# Mutating a nanobody against a bacterial SH3b domain-containing protein

Target, an SH3b domain-containing protein from bacteria: MPRAFRGAFLAALLTLTIATPVMATSGPGCLVVVNVASNDALNMRARPSANARIVDVLPPQTHGIIHLDGACQPAGAPWASRWCPVTHYNGDRTIKGWVKARFVRDSDCP

Starting nanobody, numbered sequentially along the chain: QVQLVESGGRLVQTGGSLRLSCAASGDTSSTDAMGWFRQAPGKEREFVAAIFWSGGSTYYADSVAGRFTISRDNAKNTVALQMNSLKPEDTAIYYCAALKDDGGLLGILYWGQGTQVTVSS

Predicted structure:
């Protein structure tokens, strides 16, 4: 009896995974600071390097708006070692830089 | 080891001003910056301001930007926090911190013991 019909649903699930719309677009998204203790803060750097000049500091709860400007680099590296290009909006000021990817996750923009 | 001693905390009225000071002693050669954090009753300790030795760059939490100014005196190995236009929500224990930049985060190495700031309505 129609358990073969369930086999067709499994084929549909394979098709869904190929579409990967979530992985292809996080949207023109924003980021929130994660994995940072409340008594620490995320460094934002002029270049995608731990040795680059700090250009901003992003507290985890009160960092304002962080926009993701492009792909986190380099693409071949483990996520934890990548840097994400961002713009931080702080009142009337905007500051561009890079943040370590492990300390941010995707979020909707306000 | 680094020892940090805060001073200057007291009771002030809303709209008033207060200057905190933090003296660092011991071997500060391993530090990259100093900063201020605060802890209000029932809340977690949160970032307020930092100043880095290289370049003298300063950074502020959004809630205090424009009202607070962090500064340093290299000769005395001290850092100050000038707090203007104080509000009741600025009431907290203020902690000095010595920082070692760890690439991704500020990186707290040492804490001071704290100084109480109370802003009355």
């Amino acid at each position: 009896m129609p358990r073969a019909f369930r086999g067709a649903f499994l084929a549909a699930l394979l098709t869904l995974t190929i579409a990967t719309p979530v992985m292809a677009t996080s949207g023109p998204g924003c980021l929130v600071v994660v994995n940072v203790a409340s008594n620490d803060a995320l460094n934002m750097r002029a270049r995608p390097s731990a040795n680059a000049r700090i250009v901003d500091v992003l507290p985890p709860q009160t960092h304002g708006i962080i926009h993701l400007d492009g792909a986190c680099q380099p693409a071949g590296a483990p996520w934890a070692s990548r840097w994400c290009p961002v713009t931080h909006y702080n009142g009337d000021r905007t500051i561009k830089g890079w943040v370590k990817a492990r300390f941010v996750r995707d979020s909707d923009c306000p | 080891q680094v020892q940090l001693v805060e001073s200057g905390g007291r009771l002030v009225q809303t709209g008033g001003s207060l200057r905190l000071s933090c003296a660092a002693s011991g071997d500060t050669s391993s530090t990259d910056a100093m900063g201020w954090f605060r802890q209000a009753p029932g809340k977690e300790r949160e970032f307020v301001a930092a100043i880095f030795w290289s370049g003298g760059s300063t950074y502020y939490a959004d809630s205090v930007a424009g009202r607070f100014t962090i500064s340093r005196d290299n000769a005395k190995n001290t850092v100050a926090l000038q707090m203007n236009s104080l509000k009741p929500e600025d009431t907290a224990i203020y902690y000095c911190a010595a920082l070692k930049d760890d690439g991704g985060l500020l990186g707290i190495l040492y804490w001071g013991q704290g100084t109480q700031v109370t802003v009355s309505s």

All structures and binding changes described here are computed predictions, not measurements.

## p.Leu105Asn

The CDR3 mutation p.Leu105Asn is predicted to weaken binding sharply. In the parent sequence, Leu105 nestles among the target's Val36, Asp40, Leu42 and Phe103, while its backbone hydrogen-bonds to target Asn43. Asparagine keeps that bond but loses the packing against Asp40 and Leu42. A polar amide is probably a poor substitute in this largely hydrophobic pocket.

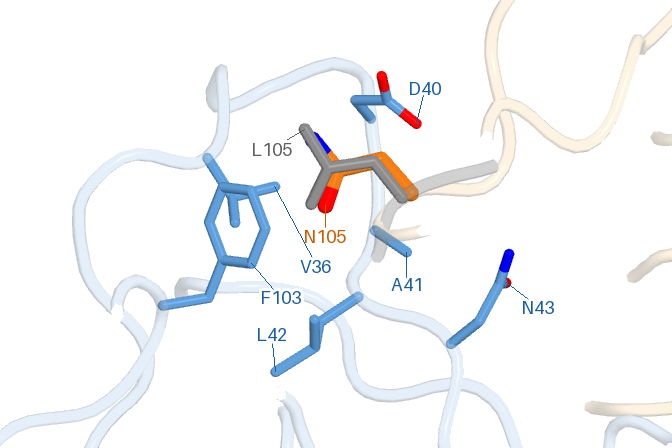
The p.Leu105Asn site with target Val36, Asp40, Leu42 and Phe103, showing the old side chain in gray, the new one in orange and target residues in blue. The close-ups each come from a single predicted structure, whose polar contacts are dashed; the description keeps to bonds found in a majority of the models.

## p.Ile108Thr

Also in CDR3, p.Ile108Thr comes out far behind in the prediction. Ile108 only grazes the target's Asn39 and Asp40, yet with threonine the nanobody cannot be placed reliably. Such light contacts do not explain the loss, though a smaller, more polar residue might support the loop less well.

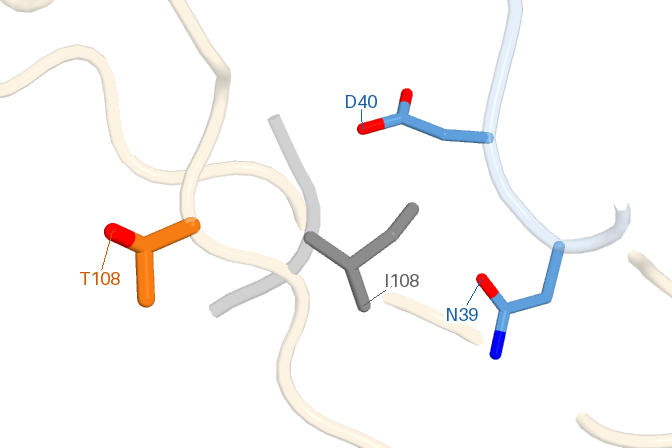
The p.Ile108Thr variant laid onto the parent's pose, near target Asn39 and Asp40.

## p.Leu105Phe

The p.Leu105Phe variant underperforms badly in silico. Phenylalanine retains the backbone bond to target Asn43 and rests against Asp40 and Phe103, but gives up leucine's contacts with Val36 and Leu42. Hydrophobicity alone seems insufficient: a flat, rigid ring may not reach where a branched chain does.

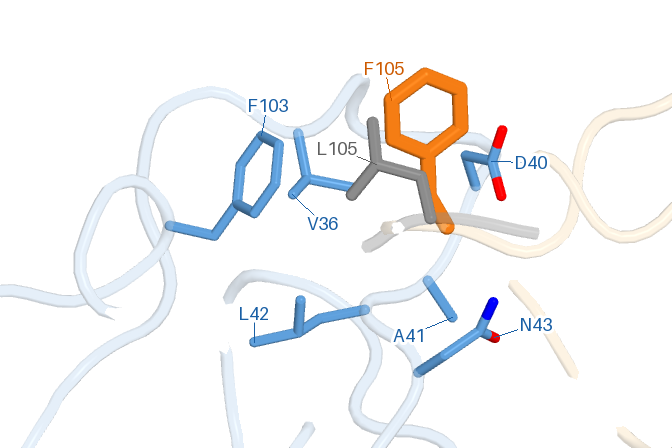
Close-up of p.Leu105Phe among target Val36, Asp40, Leu42 and Phe103.

## p.Asp101Ile

The mutation p.Asp101Ile is expected to hurt considerably. Asp101, in CDR3, forms a hydrogen bond to the target's Asn43 and a salt bridge with the target's Arg45. An isoleucine side chain can make neither, and the variant has no dependable binding pose. These polar contacts likely help anchor the loop.

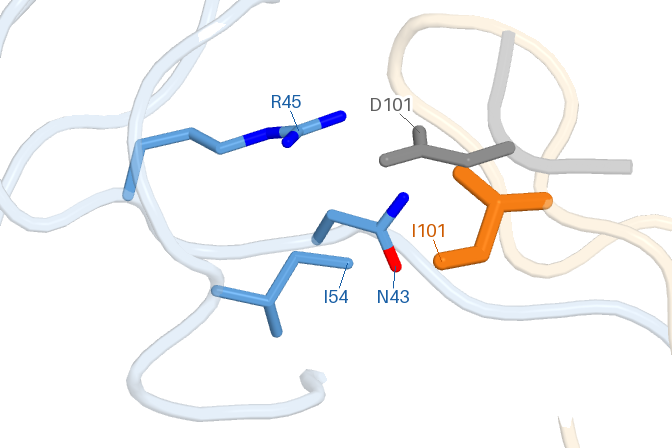
Close-up of p.Asp101Ile with target Asn43, Arg45 and Ile54.

## p.Gly104Asp

With p.Gly104Asp, the nanobody comes out ahead in the prediction. Gly104, in CDR3, contributes a backbone-to-backbone hydrogen bond with target Asn43. Aspartate preserves it, adds a salt bridge with target Lys100 and leans against target Phe103. The gain plausibly comes from supplying a complementary charge where glycine has no side chain to offer.

In the nanobody framework, a hydrogen bond to target Asn90 also passes from Asp62 to the backbone of Tyr60. This variant becomes the parent sequence.

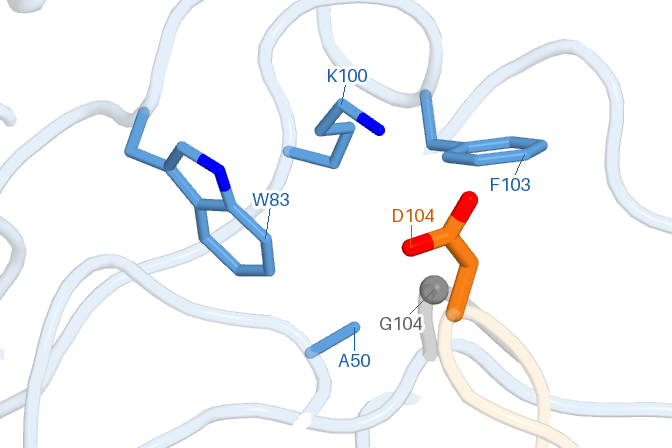
Close-up of p.Gly104Asp with target Ala50, Trp83, Lys100 and Phe103.

## p.Asp104Arg

Against the new parent, p.Asp104Arg is predicted to weaken binding greatly. It replaces the acidic partner of target Lys100 with a long, positively charged side chain, and no trustworthy complex emerges. Charge repulsion is a likely cause, perhaps compounded by bulk.

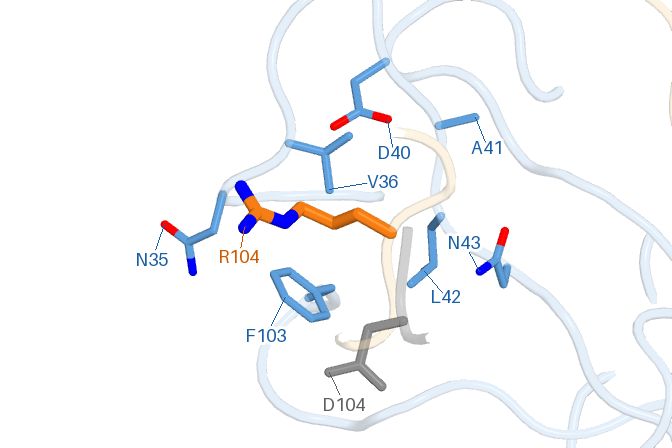
Close-up of p.Asp104Arg with target residues including Asp40, Asn43 and Phe103.

## p.Ile108Met

The p.Ile108Met variant outperforms the parent sequence in silico. In the parent, Ile108 lies against target Asp40. Methionine instead contacts target Asn39 and forms a backbone-to-backbone hydrogen bond with it. There is a trade: the nanobody's framework Arg45 loses its own backbone bond and packing with Asn39, and its Leu106 loses a backbone bond to Asp40.

Isoleucine and threonine both branch right next to the backbone, whereas methionine is unbranched and flexible, which may let the loop settle against Asn39. The mutation is carried forward, so the parent sequence now holds p.Gly104Asp/p.Ile108Met.

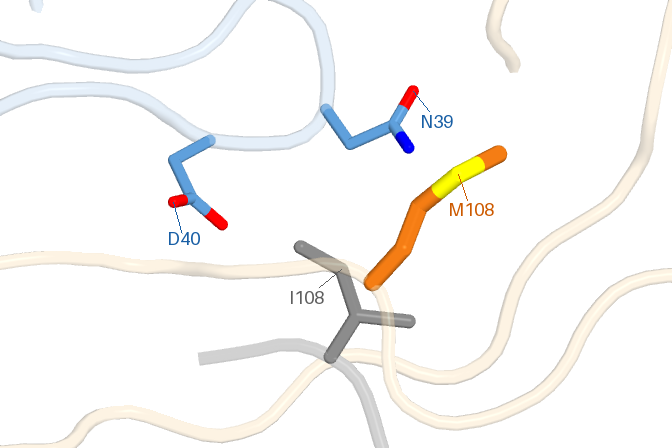
Close-up of p.Ile108Met beside target Asn39 and Asp40.

## p.Tyr59Trp

In CDR2, p.Tyr59Trp is expected to hurt substantially. Tyr59 lies along the target strand at Val55, Asp56 and Val57 and hydrogen-bonds to the backbone of target Ile54. Tryptophan covers the same residues but bonds to Asp56 instead. This suggests that the placement of tyrosine's hydroxyl matters, and that a larger ring with a different hydrogen bond cannot stand in for it.

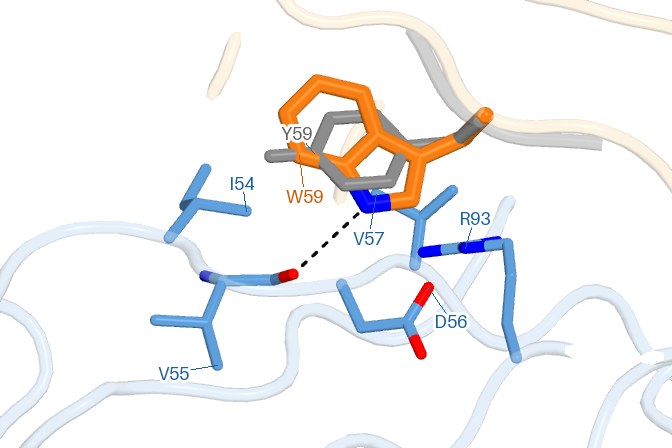
Close-up of p.Tyr59Trp with target Ile54, Val55, Asp56, Val57 and Arg93.

## p.Gly103Leu

The prediction puts the CDR3 mutation p.Gly103Leu far behind the parent sequence. The nanobody's Gly103 makes backbone hydrogen bonds to target Asn43 and Arg45. Leucine keeps the bond to Arg45 and reaches target Ala50, but the bond to Asn43 goes, as do Met108's contacts with target Asn39.

New contacts from nanobody Asp62 to target Gly64 and Asn90, and from Asp104 to target Lys100, evidently do not compensate. A side chain here may shift the whole loop.

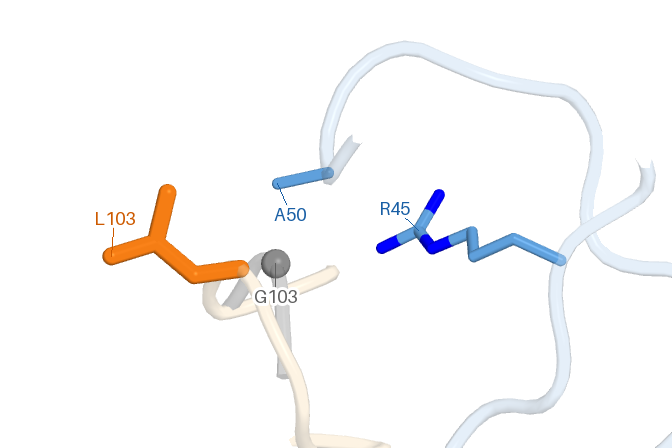
Close-up of p.Gly103Leu near target Arg45 and Ala50.

## p.Gly103Asn

A large drop in binding is predicted for p.Gly103Asn. Asparagine preserves glycine's backbone bonds to target Asn43 and Arg45, so the local contacts do not explain it. Farther away, nanobody Arg45, Phe52 and Thr58 gain contacts with target Asn39, Val57 and Arg93, respectively, while Met108 again lets go of Asn39. That loss, shared with the leucine variant, hints that glycine permits a loop shape that other residues disturb.

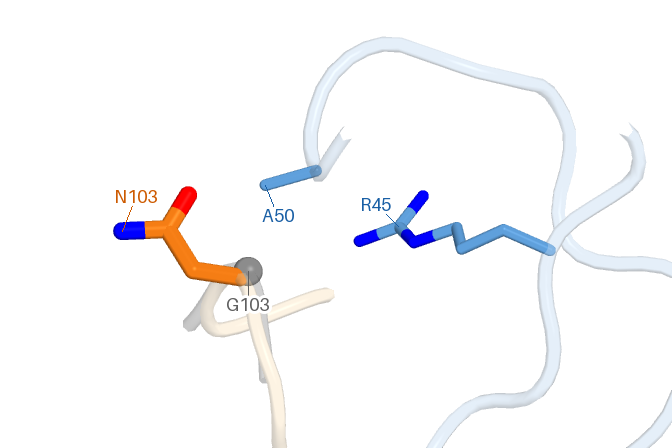
Close-up of p.Gly103Asn near target Arg45 and Ala50.

## p.Leu105Ala

In silico, p.Leu105Ala underperforms by a wide margin. Where leucine fits snugly against the target's Val36, Asp40, Leu42 and Phe103, alanine only brushes the pocket and no longer reaches Phe103. Its methyl group presumably leaves most of the space unfilled.

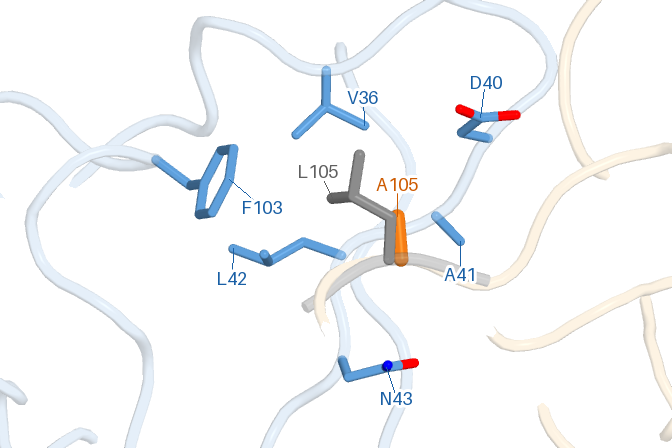
Close-up of p.Leu105Ala among target Val36, Asp40, Leu42 and Phe103.

## p.Asp101Lys

The mutation p.Asp101Lys is expected to hurt severely. It removes the carboxylate that engages target Asn43 and Arg45, and the variant's position on the target becomes uncertain. Lysine may be repelled by the arginine, but neutral isoleucine also fares badly, so losing the acid is the simpler explanation.

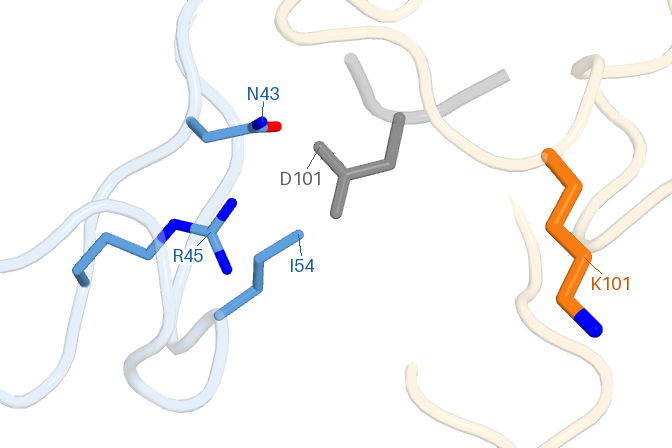
The p.Asp101Lys variant laid onto the parent's pose, with target Asn43, Arg45 and Ile54.

## p.Leu105Val

The p.Leu105Val variant comes out a long way behind in the prediction. Valine still meets target Val36 and Asp40 and gains a backbone bond to Asn43, but it loses Leu42 and Phe103, probably because it is one carbon shorter than leucine. Elsewhere, nanobody Asp101 picks up target Ile54 and Leu106 picks up target Asp40 and Ala41, while Met108 loses its backbone bond with target Asn39.

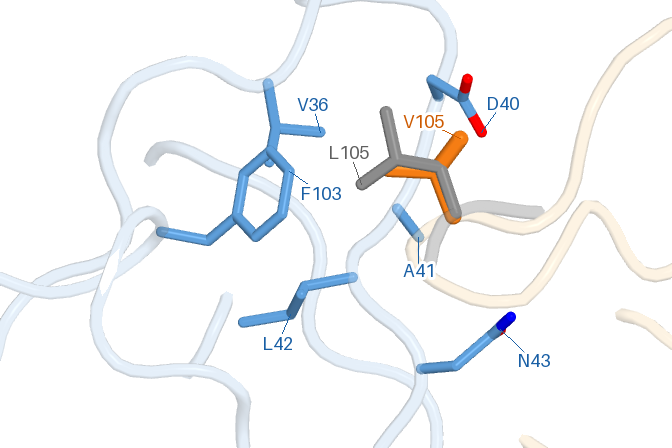
Close-up of p.Leu105Val among target Val36, Asp40, Leu42 and Phe103.

## p.Leu105Asn with Asp104 and Met108

Made in the current parent sequence, p.Leu105Asn is predicted to weaken binding drastically. Asparagine touches target Asp40 and bonds through its backbone to Asn43, but abandons Val36, Leu42 and Phe103.

Despite some new contacts from nanobody Asp101 and Leu106, the loop appears disturbed: Gly103 loses its bond to target Asn43, Met108 leaves target Asn39, and Asp102 approaches the like charge of target Asp40. The pocket seems to disfavor asparagine in either background.

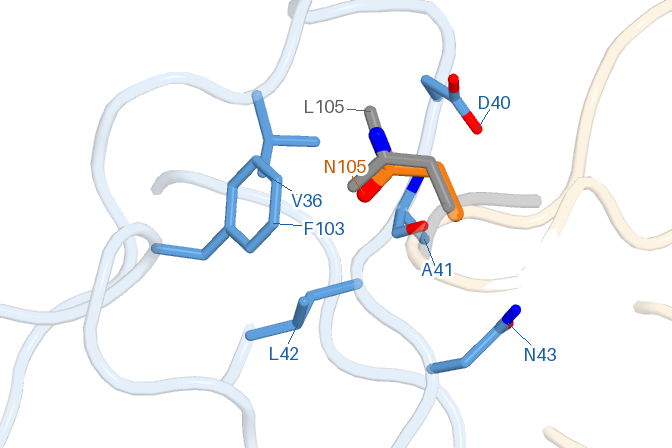
Close-up of p.Leu105Asn in the later parent, with target Val36, Asp40, Leu42 and Phe103.

## p.Leu105Trp

The p.Leu105Trp variant heavily underperforms its parent in silico. Tryptophan hydrogen-bonds to target Asp40 and keeps contact with Phe103 but, like phenylalanine, misses Val36 and Leu42. Nanobody Asp101 and Leu106 gain contacts with target Ile54 and Asn43, respectively, while Met108 loses its backbone bond with target Asn39. Every replacement for Leu105 gives up close packing with target Leu42, which suggests that shape matters more here than added bulk.

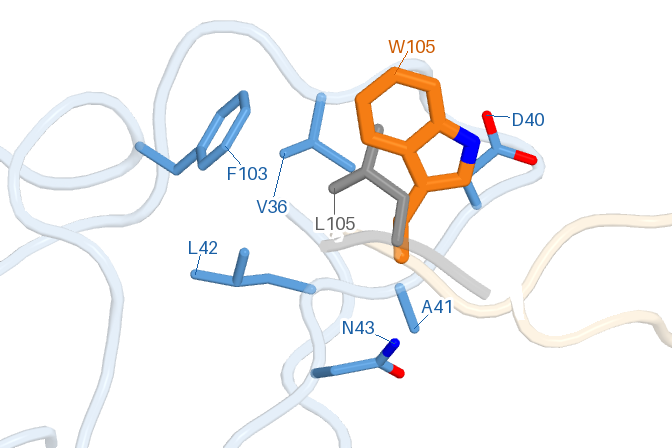
Close-up of p.Leu105Trp among target Val36, Asp40, Leu42 and Phe103.

## p.Leu106Thr

In CDR3, p.Leu106Thr is expected to hurt a great deal. Leu106 pairs its backbone with target Ala41 and sets its side chain against target Val57. With threonine, no reliable arrangement of the complex is found. The shorter, polar side chain probably cannot cover Val57, which may also unsettle the backbone pairing.

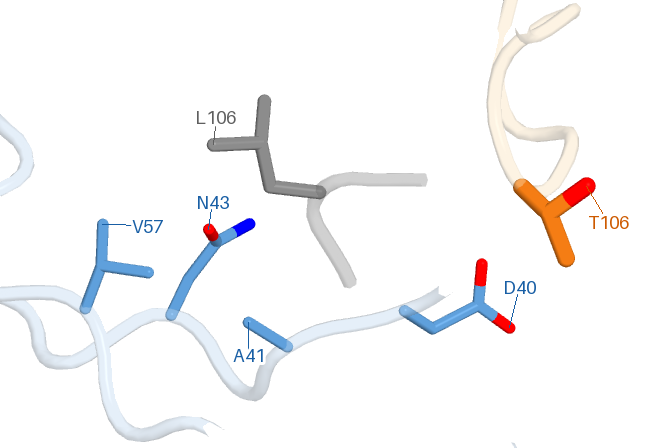
The p.Leu106Thr variant laid onto the parent's pose, with target Asp40, Ala41, Asn43 and Val57.

## The resulting nanobody

The best design overall carries p.Gly104Asp/p.Ile108Met. It comes out far ahead of the starting nanobody in the prediction, and its interface is modelled with confidence.

Final sequence: QVQLVESGGRLVQTGGSLRLSCAASGDTSSTDAMGWFRQAPGKEREFVAAIFWSGGSTYYADSVAGRFTISRDNAKNTVALQMNSLKPEDTAIYYCAALKDDGDLLGMLYWGQGTQVTVSS

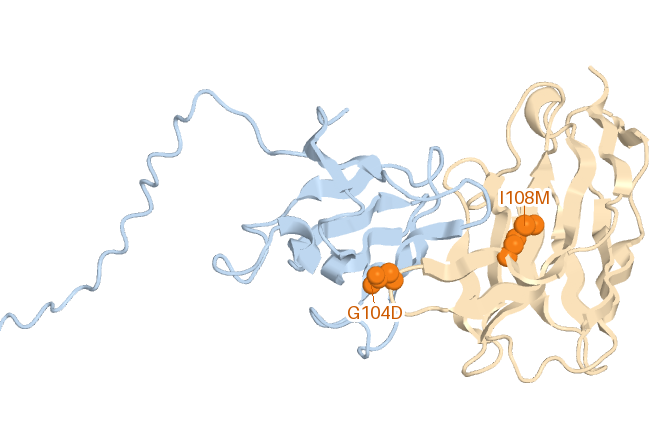
The whole final complex, with the target in pale blue, the nanobody in pale orange and the side chains that differ from the start as orange spheres.

## What this target wants from a binder

The predictions favor a CDR3 whose backbone hydrogen-bonds along the target's Asn39, Ala41, Asn43 and Arg45. On the nanobody, they favor aspartate at 101 and 104, facing target Arg45 and Lys100, with glycine at 103. Leucine suits both 105, in the pocket lined by target Val36, Leu42 and Phe103, and 106, against target Val57. Flexible methionine is preferred at 108, beside target Asn39.

In CDR2, they favor Tyr59, which lies along the target strand and bonds to the backbone of Ile54. Nanobody Phe37, Glu44, Phe47 and Phe52 also contribute modelled contacts, but their preferences remain untested.

The predictions argue against positive charge at nanobody positions 101 and 104, losing the acid at 101, adding a side chain at 103, threonine at 106 or 108, and tryptophan at 59. At 105, they disfavor every smaller, polar or aromatic replacement tried.